# Fitting a minibinder to a CobQ/CobB/MinD/ParA domain protein

A surface that mixes hydrophobic side chains with lysines and exposed backbone poses a chemical problem: a binder has to cover the greasy parts without stranding polar groups away from water. The target here, a CobQ/CobB/MinD/ParA nucleotide binding domain-containing protein from Lachnospiraceae, presents such a surface to a 63-residue minibinder.

Target sequence: MSTHNFVLIGEAGSGKTEIAANLALRLAEDMPVPVCLIDMDQTKCMFRARDFSSLLEKGHVHMAVNPELWDSPLMPQGVTSLLKDDSICCVFDAGGNAVGAAMLGQFAGLMAEKNTSYYYVINPCRAFSGSMEDILESLSAILISARIPAEGLKFIANPFMGEYTTPELIMEYVRHLEAELGKAGLKLHGLAVSERFFGEVRKLTGLPILELNTFVDKLYV

Starting binder: IEKILKKYNITLSEFKSDFGVLFKKLGVDIDDFVNGKIELTDSQYKEFREYLKMVYNIFTFND

Structure prediction before any mutation:
């Protein structure tokens, strides 16, 4: 059986890393294939990787970080070795800045040799506030740096509003983002929702939902 | 193919991006498959269905 890789992209502050971790944990539950989460954000990820590696290991997810910046017993020899390994499923958490996107772009040829799904994470609150042009500009810049074609990209809404989050507001912002993406000829694939709201939001939409585990949310305190 | 796209809420371009390497490994032109010009064998279809579940069932879908 062929392995499949997953790449999570999005602006800084989109919640991309939480989604990548939840996606990896979900994959590890349902599959006998080893799952490896690869954090490609050079600017902050080293300390965090050590802080929650035991949590991910309890969920049967192996954590890999940028080997240039980190000395870890689980550190791979390099991203190239992981990409060449057909016996593992890689989940890449690409940075939301030019450095992280460019690092992903260095491996575009190797990624094209394997089945790879690309997800772009958007906080719909930005689109609701009239920032849609800025969102599309960031998307273009990230896709160019990462060398990812736009036509295969699947969009995920991550409607985080902090203490004001309700199922009704989630759906208001998600429907707005879906409409704005539609004006640009783009399709919303689904949304990420905290387990606190999953049951209610599931009743309000037919969109695919990635349920976010609340204990992963606490990793970023 | 149309049922698959609808079930998983994906576009044809997204499908081709996700499964292009699988179809190349199978020796099947993915454009021919999506256009109905070629059918998968029973063995190829079993592998494809198993792969579909692996890739997409990380989300919860409506029936």
């Amino acid at each position: 059986m062929s392995t499949h890789n997953f790449v999570l992209i999005g602006e800084a502050g989109s919640g991309k890393t939480e989604i990548a971790a939840n996606l990896a944990l979900r994959l590890a539950e349902d599959m006998p294939v080893p799952v490896c989460l690869i954090d490609m954000d050079q600017t902050k990820c080293m300390f965090r990787a050590r802080d929650f590696s035991s949590l991910l290991e309890k969920g049967h997810v192996h954590m890999a970080v940028n080997p240039e910046l980190w000395d870890s017993p689980l550190m791979p020899q390099g991203v190239t070795s992981l990409l060449k390994d057909d016996s593992i499923c890689c989940v890449f958490d690409a940075g939301g800045n030019a450095v992280g996107a460019a690092m992903l772009g260095q491996f575009a040829g190797l990624m094209a040799e394997k089945n790879t799904s690309y997800y772009y994470v958007i906080n719909p609150c930005r689109a609701f506030s009239g920032s849609m042009e800025d969102i599309l500009e960031s998307l273009s810049a990230i896709l160019i740096s990462a060398r990812i074609p736009a036509e295969g990209l699947k969009f995920i809404a991550n409607p985080f509003m902090g203490e004001y989050t309700t199922p009704e507001l989630i759906m208001e912002y998600v429907r707005h983002l879906e409409a704005e993406l539609g004006k640009a000829g783009l399709k919303l694939h689904g949304l990420a929702v905290s387990e606190r709201f999953f049951g209610e939001v599931r009743k309000l939409t037919g969109l695919p939902i990635l349920e976010l585990n609340t204990f992963v949310d606490k990793l970023y305190v | 193919i149309e049922k698959i796209l609808k079930k998983y809420n994906i576009t044809l371009s997204e499908f081709k991006s996700d499964f292009g390497v699988l179809f190349k490994k199978l020796g099947v032109d993915i454009d021919d498959f999506v256009n109905g010009k070629i059918e998968l064998t029973d063995s190829q279809y079993k592998e494809f269905r198993e792969y579909l579940k692996m890739v997409y069932n990380i989300f919860t879908f409506n029936d």

All structures, and all verdicts on whether an edit strengthens, weakens or preserves binding, are computed rather than measured. Each candidate is built from and compared with the reference, the best design so far.

## Candidate 1: I10V

For binding to this target, I10V is predicted to be favorable. This binder loop residue only grazes the target's Lys154, Lys187 and His189, with or without its extra carbon, so local contacts do not explain the gain. Elsewhere, binder Tyr51 adds a hydrogen bond to the backbone of target His4, and binder Ile58 reaches target Tyr119. This candidate becomes the reference.

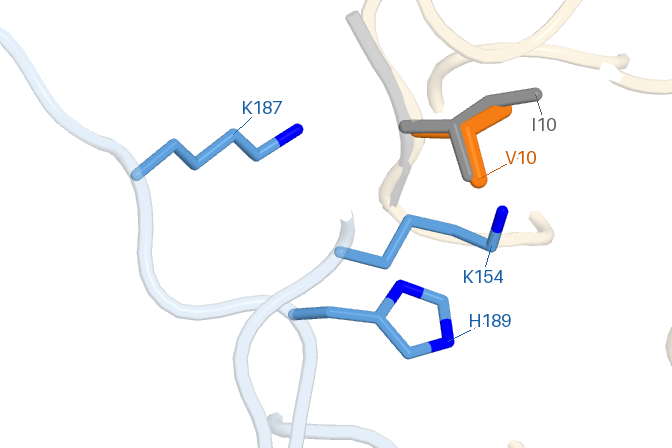
I10V beside target Lys154, Lys187 and His189, with the old side chain gray, the new one orange and target residues blue. Here and below, any dashes link polar atoms that lie close in one sampled model; the text counts only contacts that most of the models share.

## Candidate 2: L22R, E47G, F59W

What L22R, E47G and F59W do, basically, is leave predicted binding about where it was. The edits in binder helices 2 and 4 both give up contact with target Met1. In the binder's tail loop, Trp59 keeps the phenylalanine's partners, adds target Gly190 and hydrogen-bonds to target Tyr119. Gains and losses may cancel, and none of the edits is kept.

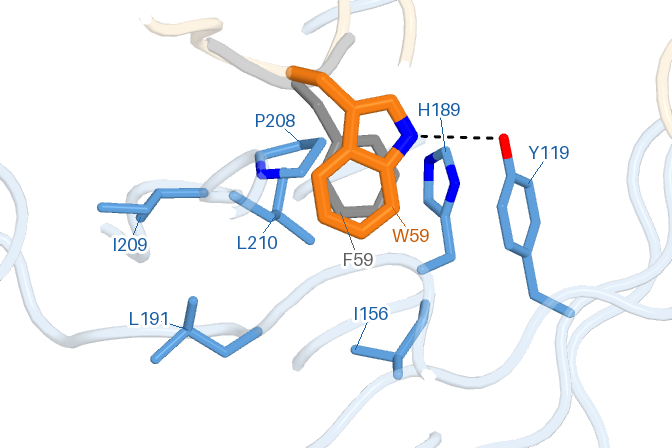
F59W among target Tyr119, Ile156, His189 and Pro208.

## Candidate 3: E14V, L22S, V55Q

Versus the reference, the candidate with E14V, L22S and V55Q is predicted to bind worse. In binder helix 2, Val14 keeps the old packing and Ser22 adds a hydrogen bond to target Asn115. In helix 4, Gln55 hydrogen-bonds to target His4 and Ser117 but leaves Phe6. Losing that nonpolar contact may hurt, though the three effects cannot be separated. The reference stands.

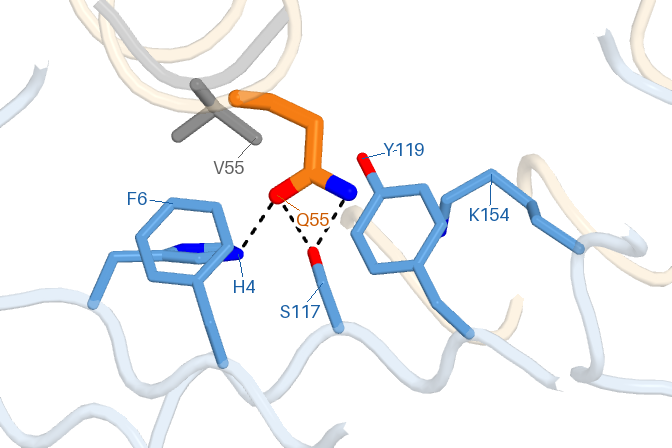
V55Q near target His4, Phe6 and Ser117.

## Candidate 4: I58P

Against this target, I58P has essentially no predicted effect. In the binder's tail loop, proline still rests against the target's helical Leu23, Arg26 and Leu27 but no longer reaches Phe6 or Tyr119. Its ring restricts the backbone, which may compensate for the smaller footprint. Ile58 stays.

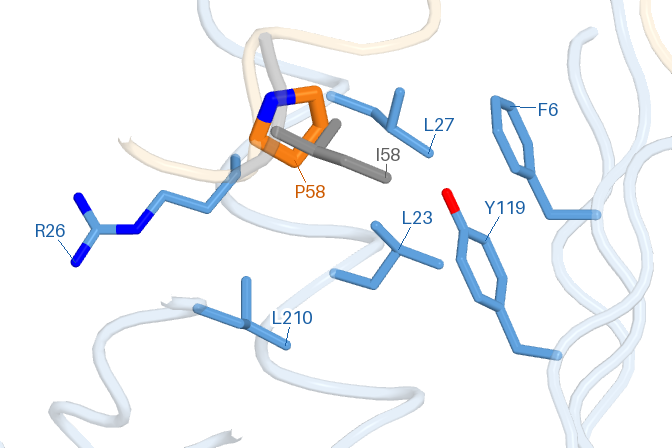
I58P facing target Phe6, Leu23, Arg26, Leu27 and Tyr119.

## Candidate 5: Y51H

What Y51H does is boost predicted binding. Tyrosine in binder helix 4 lies along the target's first four residues, hydrogen-bonding to backbone there and to target Asn115. Histidine touches only target Ser2 and His4, with a hydrogen bond to the latter. A smaller polar ring may sit more comfortably here, despite making fewer contacts. Y51H is carried forward.

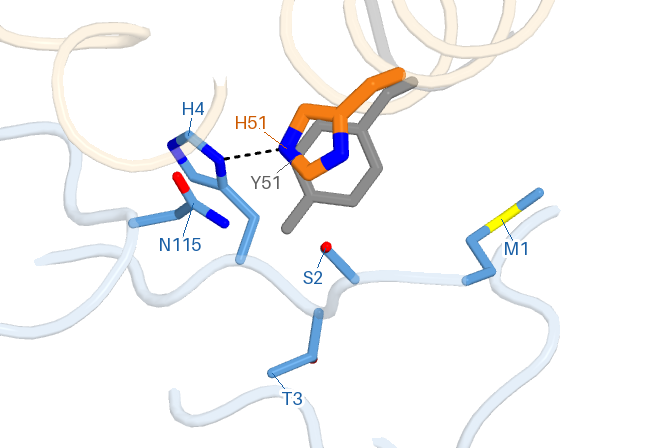
Y51H beside target Met1 through His4 and Asn115.

## Candidate 6: V21I, F59M, T60L

Compared with the reference, V21I, F59M and T60L together give weaker modelled binding. Binder Ile21 keeps its partners from helix 2, and Leu60 in the tail retains the backbone hydrogen bond to target Ile209 while reaching Arg202. Binder Met59 loses target Tyr119. Trading a flat ring for a flexible chain is a plausible cause, but it is not isolated. All three edits are dropped.

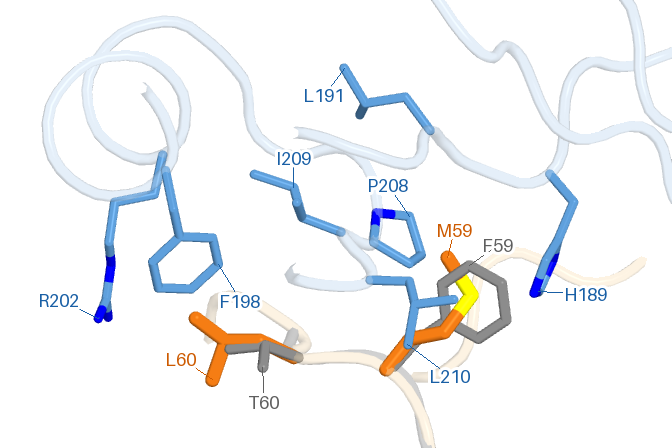
F59M and T60L near target Phe198, Arg202, Pro208 and Ile209.

## Candidate 7: S13H, E14W, V21D

The combination of S13H, E14W and V21D, all in binder helix 2, is computed to be unfavorable. His13 still meets target Glu151, while Trp14 spreads widely and hydrogen-bonds to the backbone of target Glu151 and Leu153. Binder Asp21 loses touch with target Glu113, perhaps because like charges repel, and binder Val55 loses target Phe6. No single edit can be blamed, and none is kept.

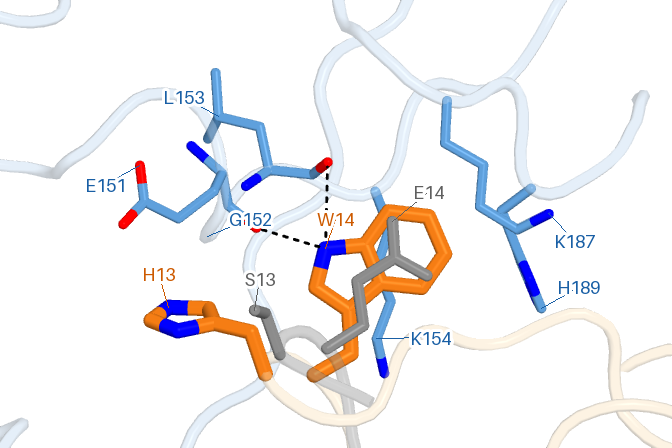
E14W and S13H beside target Glu151 through Lys154, Lys187 and His189.

## Candidate 8: E14N

In essence, E14N leaves predicted binding as it was. The binder's glutamate lies against target Gly152 and Lys154, whereas the shorter asparagine keeps Lys154 and hydrogen-bonds to the backbone of target Glu151, Gly152 and Leu153. Such bonds replace bonds to water, which may explain why they bring no net gain. The reference is unchanged.

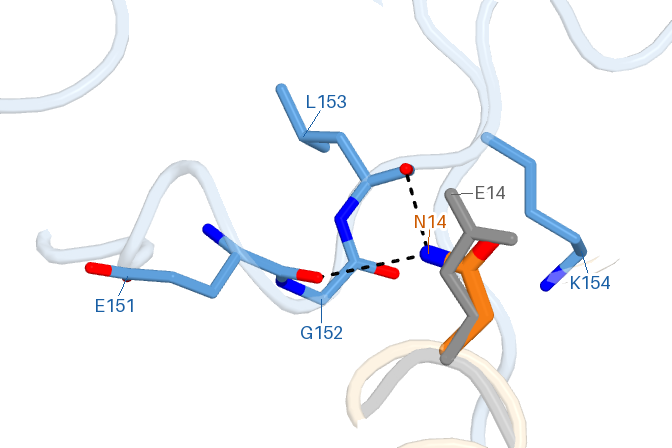
E14N alongside target Glu151, Gly152, Leu153 and Lys154.

## Candidate 9: L22Y

Versus the reference, L22Y is expected to bind about equally well. This position in binder helix 2 hydrogen-bonds to target Asn115 through its backbone, which tyrosine does too. The ring adds contact with target Ser2, apparently to little benefit. Leu22 stays.

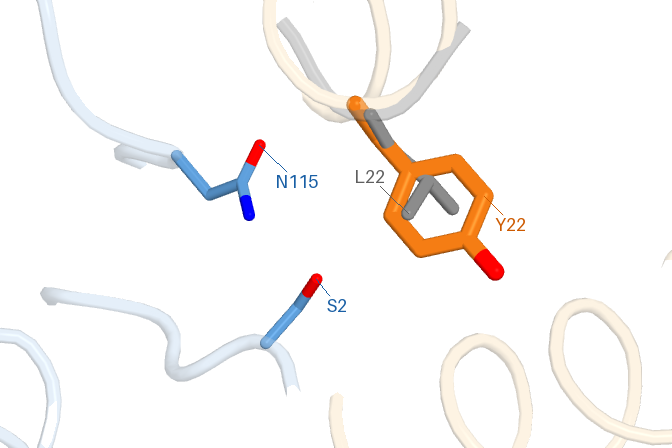
L22Y near target Ser2 and Asn115.

## Candidate 10: E14N, I58P, F61V

For E14N, I58P and F61V together, the prediction is favorable. Binder Asn14 hydrogen-bonds to the backbone of target Gly152 and Leu153, and binder Pro58 adds target Arg26 to Leu23 and Leu27. In the tail, Val61 rests on target Pro208 as phenylalanine did.

It is tempting to credit F61V, since the other two edits were each neutral alone. However, it has not been tested by itself, and the edits may cooperate. All three enter the reference.

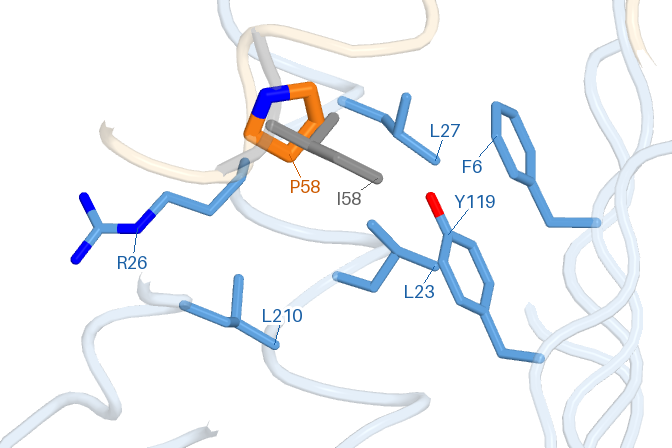
I58P against target Leu23, Arg26 and Leu27.

## Candidate 11: Y8M, H51S, F59I

What Y8M, H51S and F59I do is sharply reduce predicted binding. Met8 in binder helix 1 loses a backbone hydrogen bond to target His189, and binder Ser51 scarcely reaches target His4. Binder Ile59 keeps only target Pro208, abandoning Tyr119, Ile156, Ile209 and Leu210. Three patches thin out at once, so the blame cannot be apportioned. The edits are discarded.

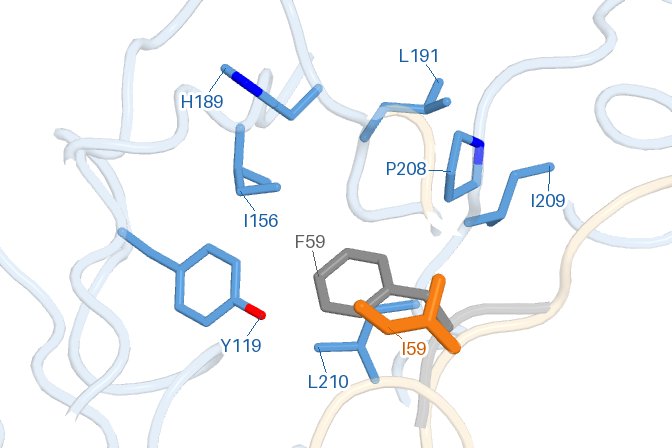
F59I among target Tyr119, Ile156, Pro208 and Leu210.

## Candidate 12: N14T

Relative to the reference, N14T is predicted to bind worse. Threonine still touches target Lys154 but loses the hydrogen bonds to the Gly152 and Leu153 backbone. That is probably not the whole explanation, since glutamate matched asparagine without them. Threonine's branching next to the backbone may also suit binder helix 2 poorly. Asn14 stays.

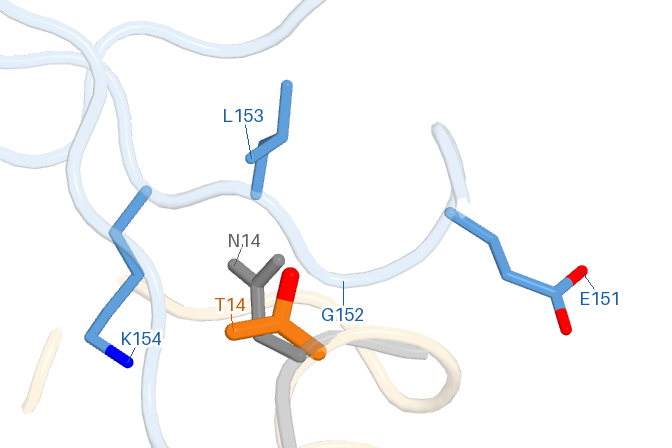
N14T beside target Gly152, Leu153 and Lys154.

## Candidate 13: D18G

Against this target, D18G is predicted to be strongly unfavorable. Asp18 in binder helix 2 hydrogen-bonds to target Ser117 and forms a salt bridge with Lys154, both on target strands. Glycine can make neither side-chain contact and may also loosen the helix. The candidate cannot be placed reliably on the target and is set aside.

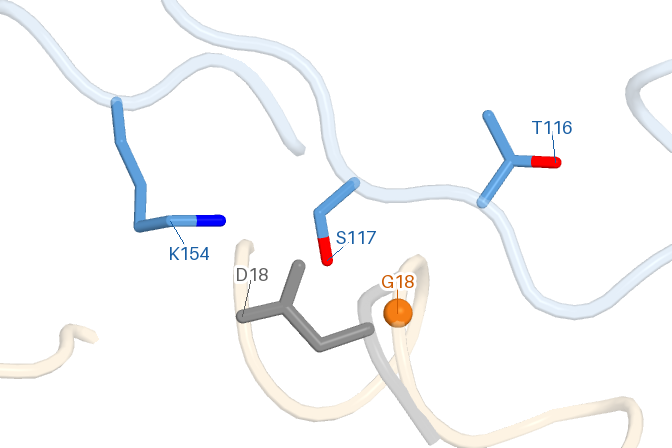
D18G, laid onto the reference's pose, near target Thr116, Ser117 and Lys154.

## Candidate 14: V10L

Basically, V10L leaves modelled binding unchanged. Like valine, leucine in this binder loop only brushes target Lys154, Lys187 and His189. Because leucine is as large as the original isoleucine, size alone seems not to explain the earlier gain here. Val10 stays.

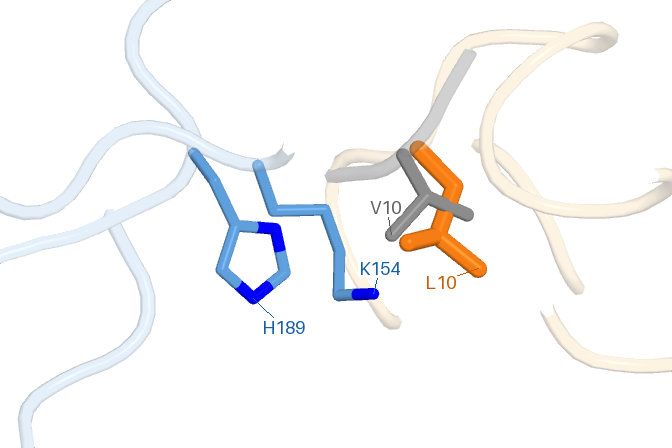
V10L near target Lys154 and His189.

## Candidate 15: N14E, S17Y, P58F

Versus the reference, the candidate with N14E, S17Y and P58F is predicted to bind far worse. Binder Glu14 exchanges its hydrogen bonds to target backbone for a salt bridge with target Lys187. Tyr17, also in helix 2, extends from target Gly152 to Pro149 and Glu151. Binder Phe58 gains target Phe6 and Tyr119 but loses Leu27, while binder Val55 loses Phe6.

The contacts do not readily explain so large a drop, though two bulky rings might disturb the fit. Nothing is kept.

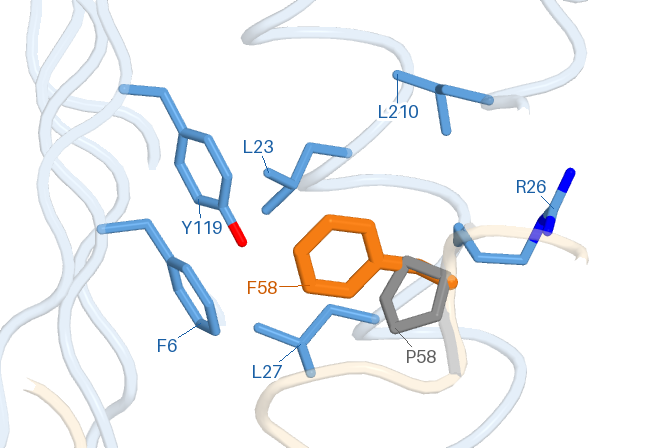
P58F among target Phe6, Leu23, Arg26, Leu27 and Tyr119.

## Candidate 16: F59Y

The computed verdict on F59Y is unfavorable. The binder's ring still meets target Tyr119, Ile156, Pro208, Ile209 and Leu210, although binder Val55 loses target Phe6. The added hydroxyl finds no hydrogen-bond partner, unlike the earlier tryptophan, so it may be costly to bury in this largely nonpolar patch. Phe59 stays.

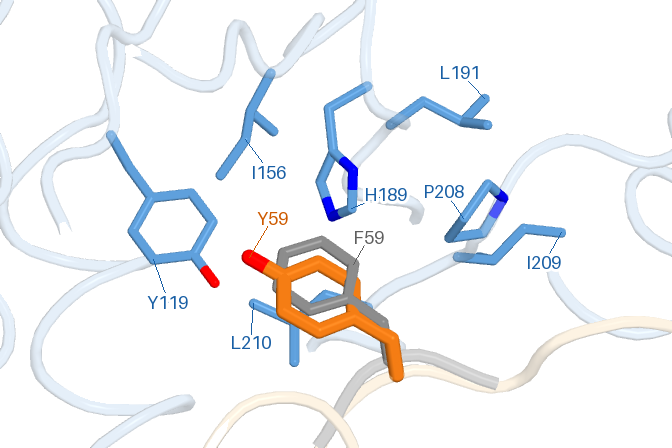
F59Y among target Tyr119, Ile156 and Pro208 through Leu210.

## Candidate 17: M54I

What M54I does is leave predicted binding much as it was. Isoleucine in binder helix 4 preserves contact with target Met1 and Met31 and adds Asp30. Either hydrophobic side chain seems adequate beside these methionines, and the reference keeps Met54.

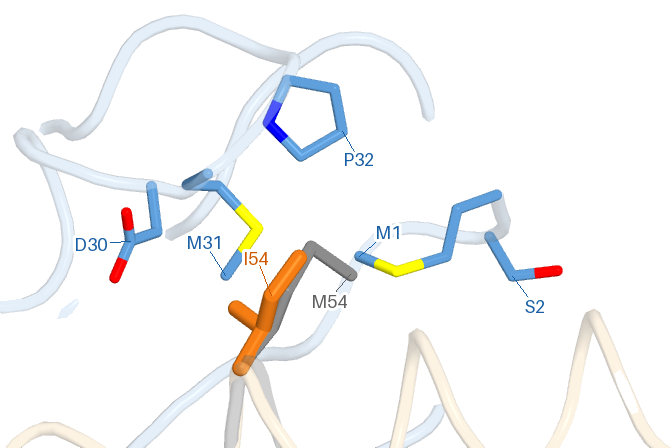
M54I beside target Met1, Asp30 and Met31.

## Candidate 18: D18L

Compared with the reference, D18L is expected to bind far worse. Leucine offers neither a charge for target Lys154 nor a hydrogen-bonding group for Ser117, and no dependable bound arrangement emerges. Since leucine favors helices yet fares badly like glycine, the missing carboxylate is the likely common cause. Asp18 stays.

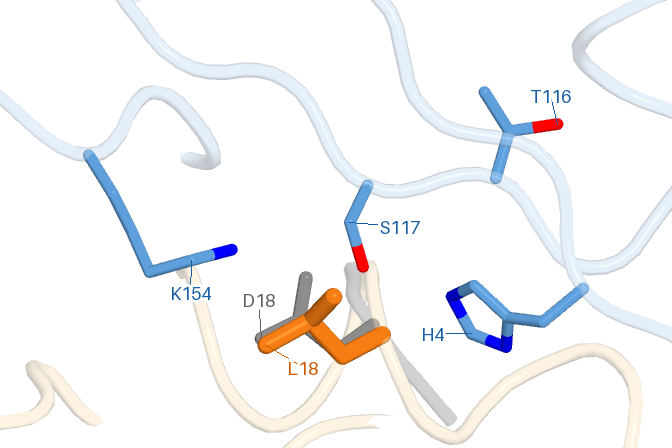
D18L, laid onto the reference's pose, near target His4, Ser117 and Lys154.

## What this target wants from a binder

The best design overall is candidate 10, which carries I10V, E14N, Y51H, I58P and F61V. It is predicted to bind far better than the start, with a confidently modelled interface.

Final binder: IEKILKKYNVTLSNFKSDFGVLFKKLGVDIDDFVNGKIELTDSQYKEFREHLKMVYNPFTVND

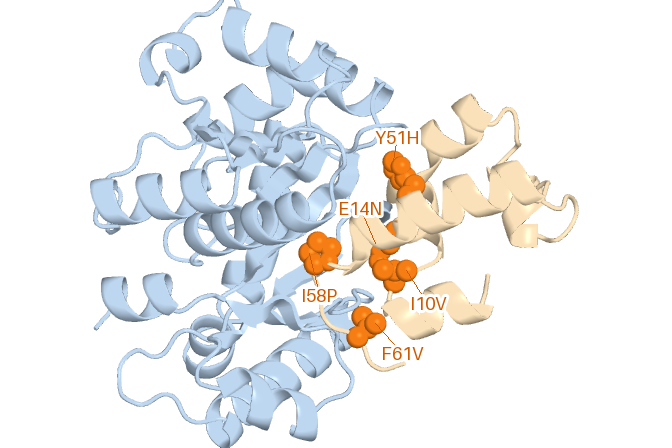
The final complex, with the target pale blue, the binder pale orange and side chains that differ from the start as orange spheres.

Most clearly, the predictions favor aspartate at binder position 18, paired with target Ser117 and Lys154. They also favor phenylalanine at 59, against target Tyr119, Ile156 and Pro208 through Leu210, though tryptophan is tolerated in one combination. Beside it, the backbone of binder Thr60 hydrogen-bonds to that of target Ile209.

Around these anchors, the favored binder has histidine at 51 facing target His4, valine or leucine at 10, and asparagine at 14 together with compact Pro58 and Val61. It keeps nonpolar Val55 against target Phe6, while positions 22 and 54 allow some variation.

The predictions argue against removing the carboxylate at 18, adding a hydroxyl at 59 or placing threonine at 14. Less certainly, because the edits came in groups, they disfavor nonaromatic residues at 59, serine at 51, glutamine at 55, aspartate at 21 and bulky rings at 14, 17 and 58. More contacts alone are no assurance of better predicted binding.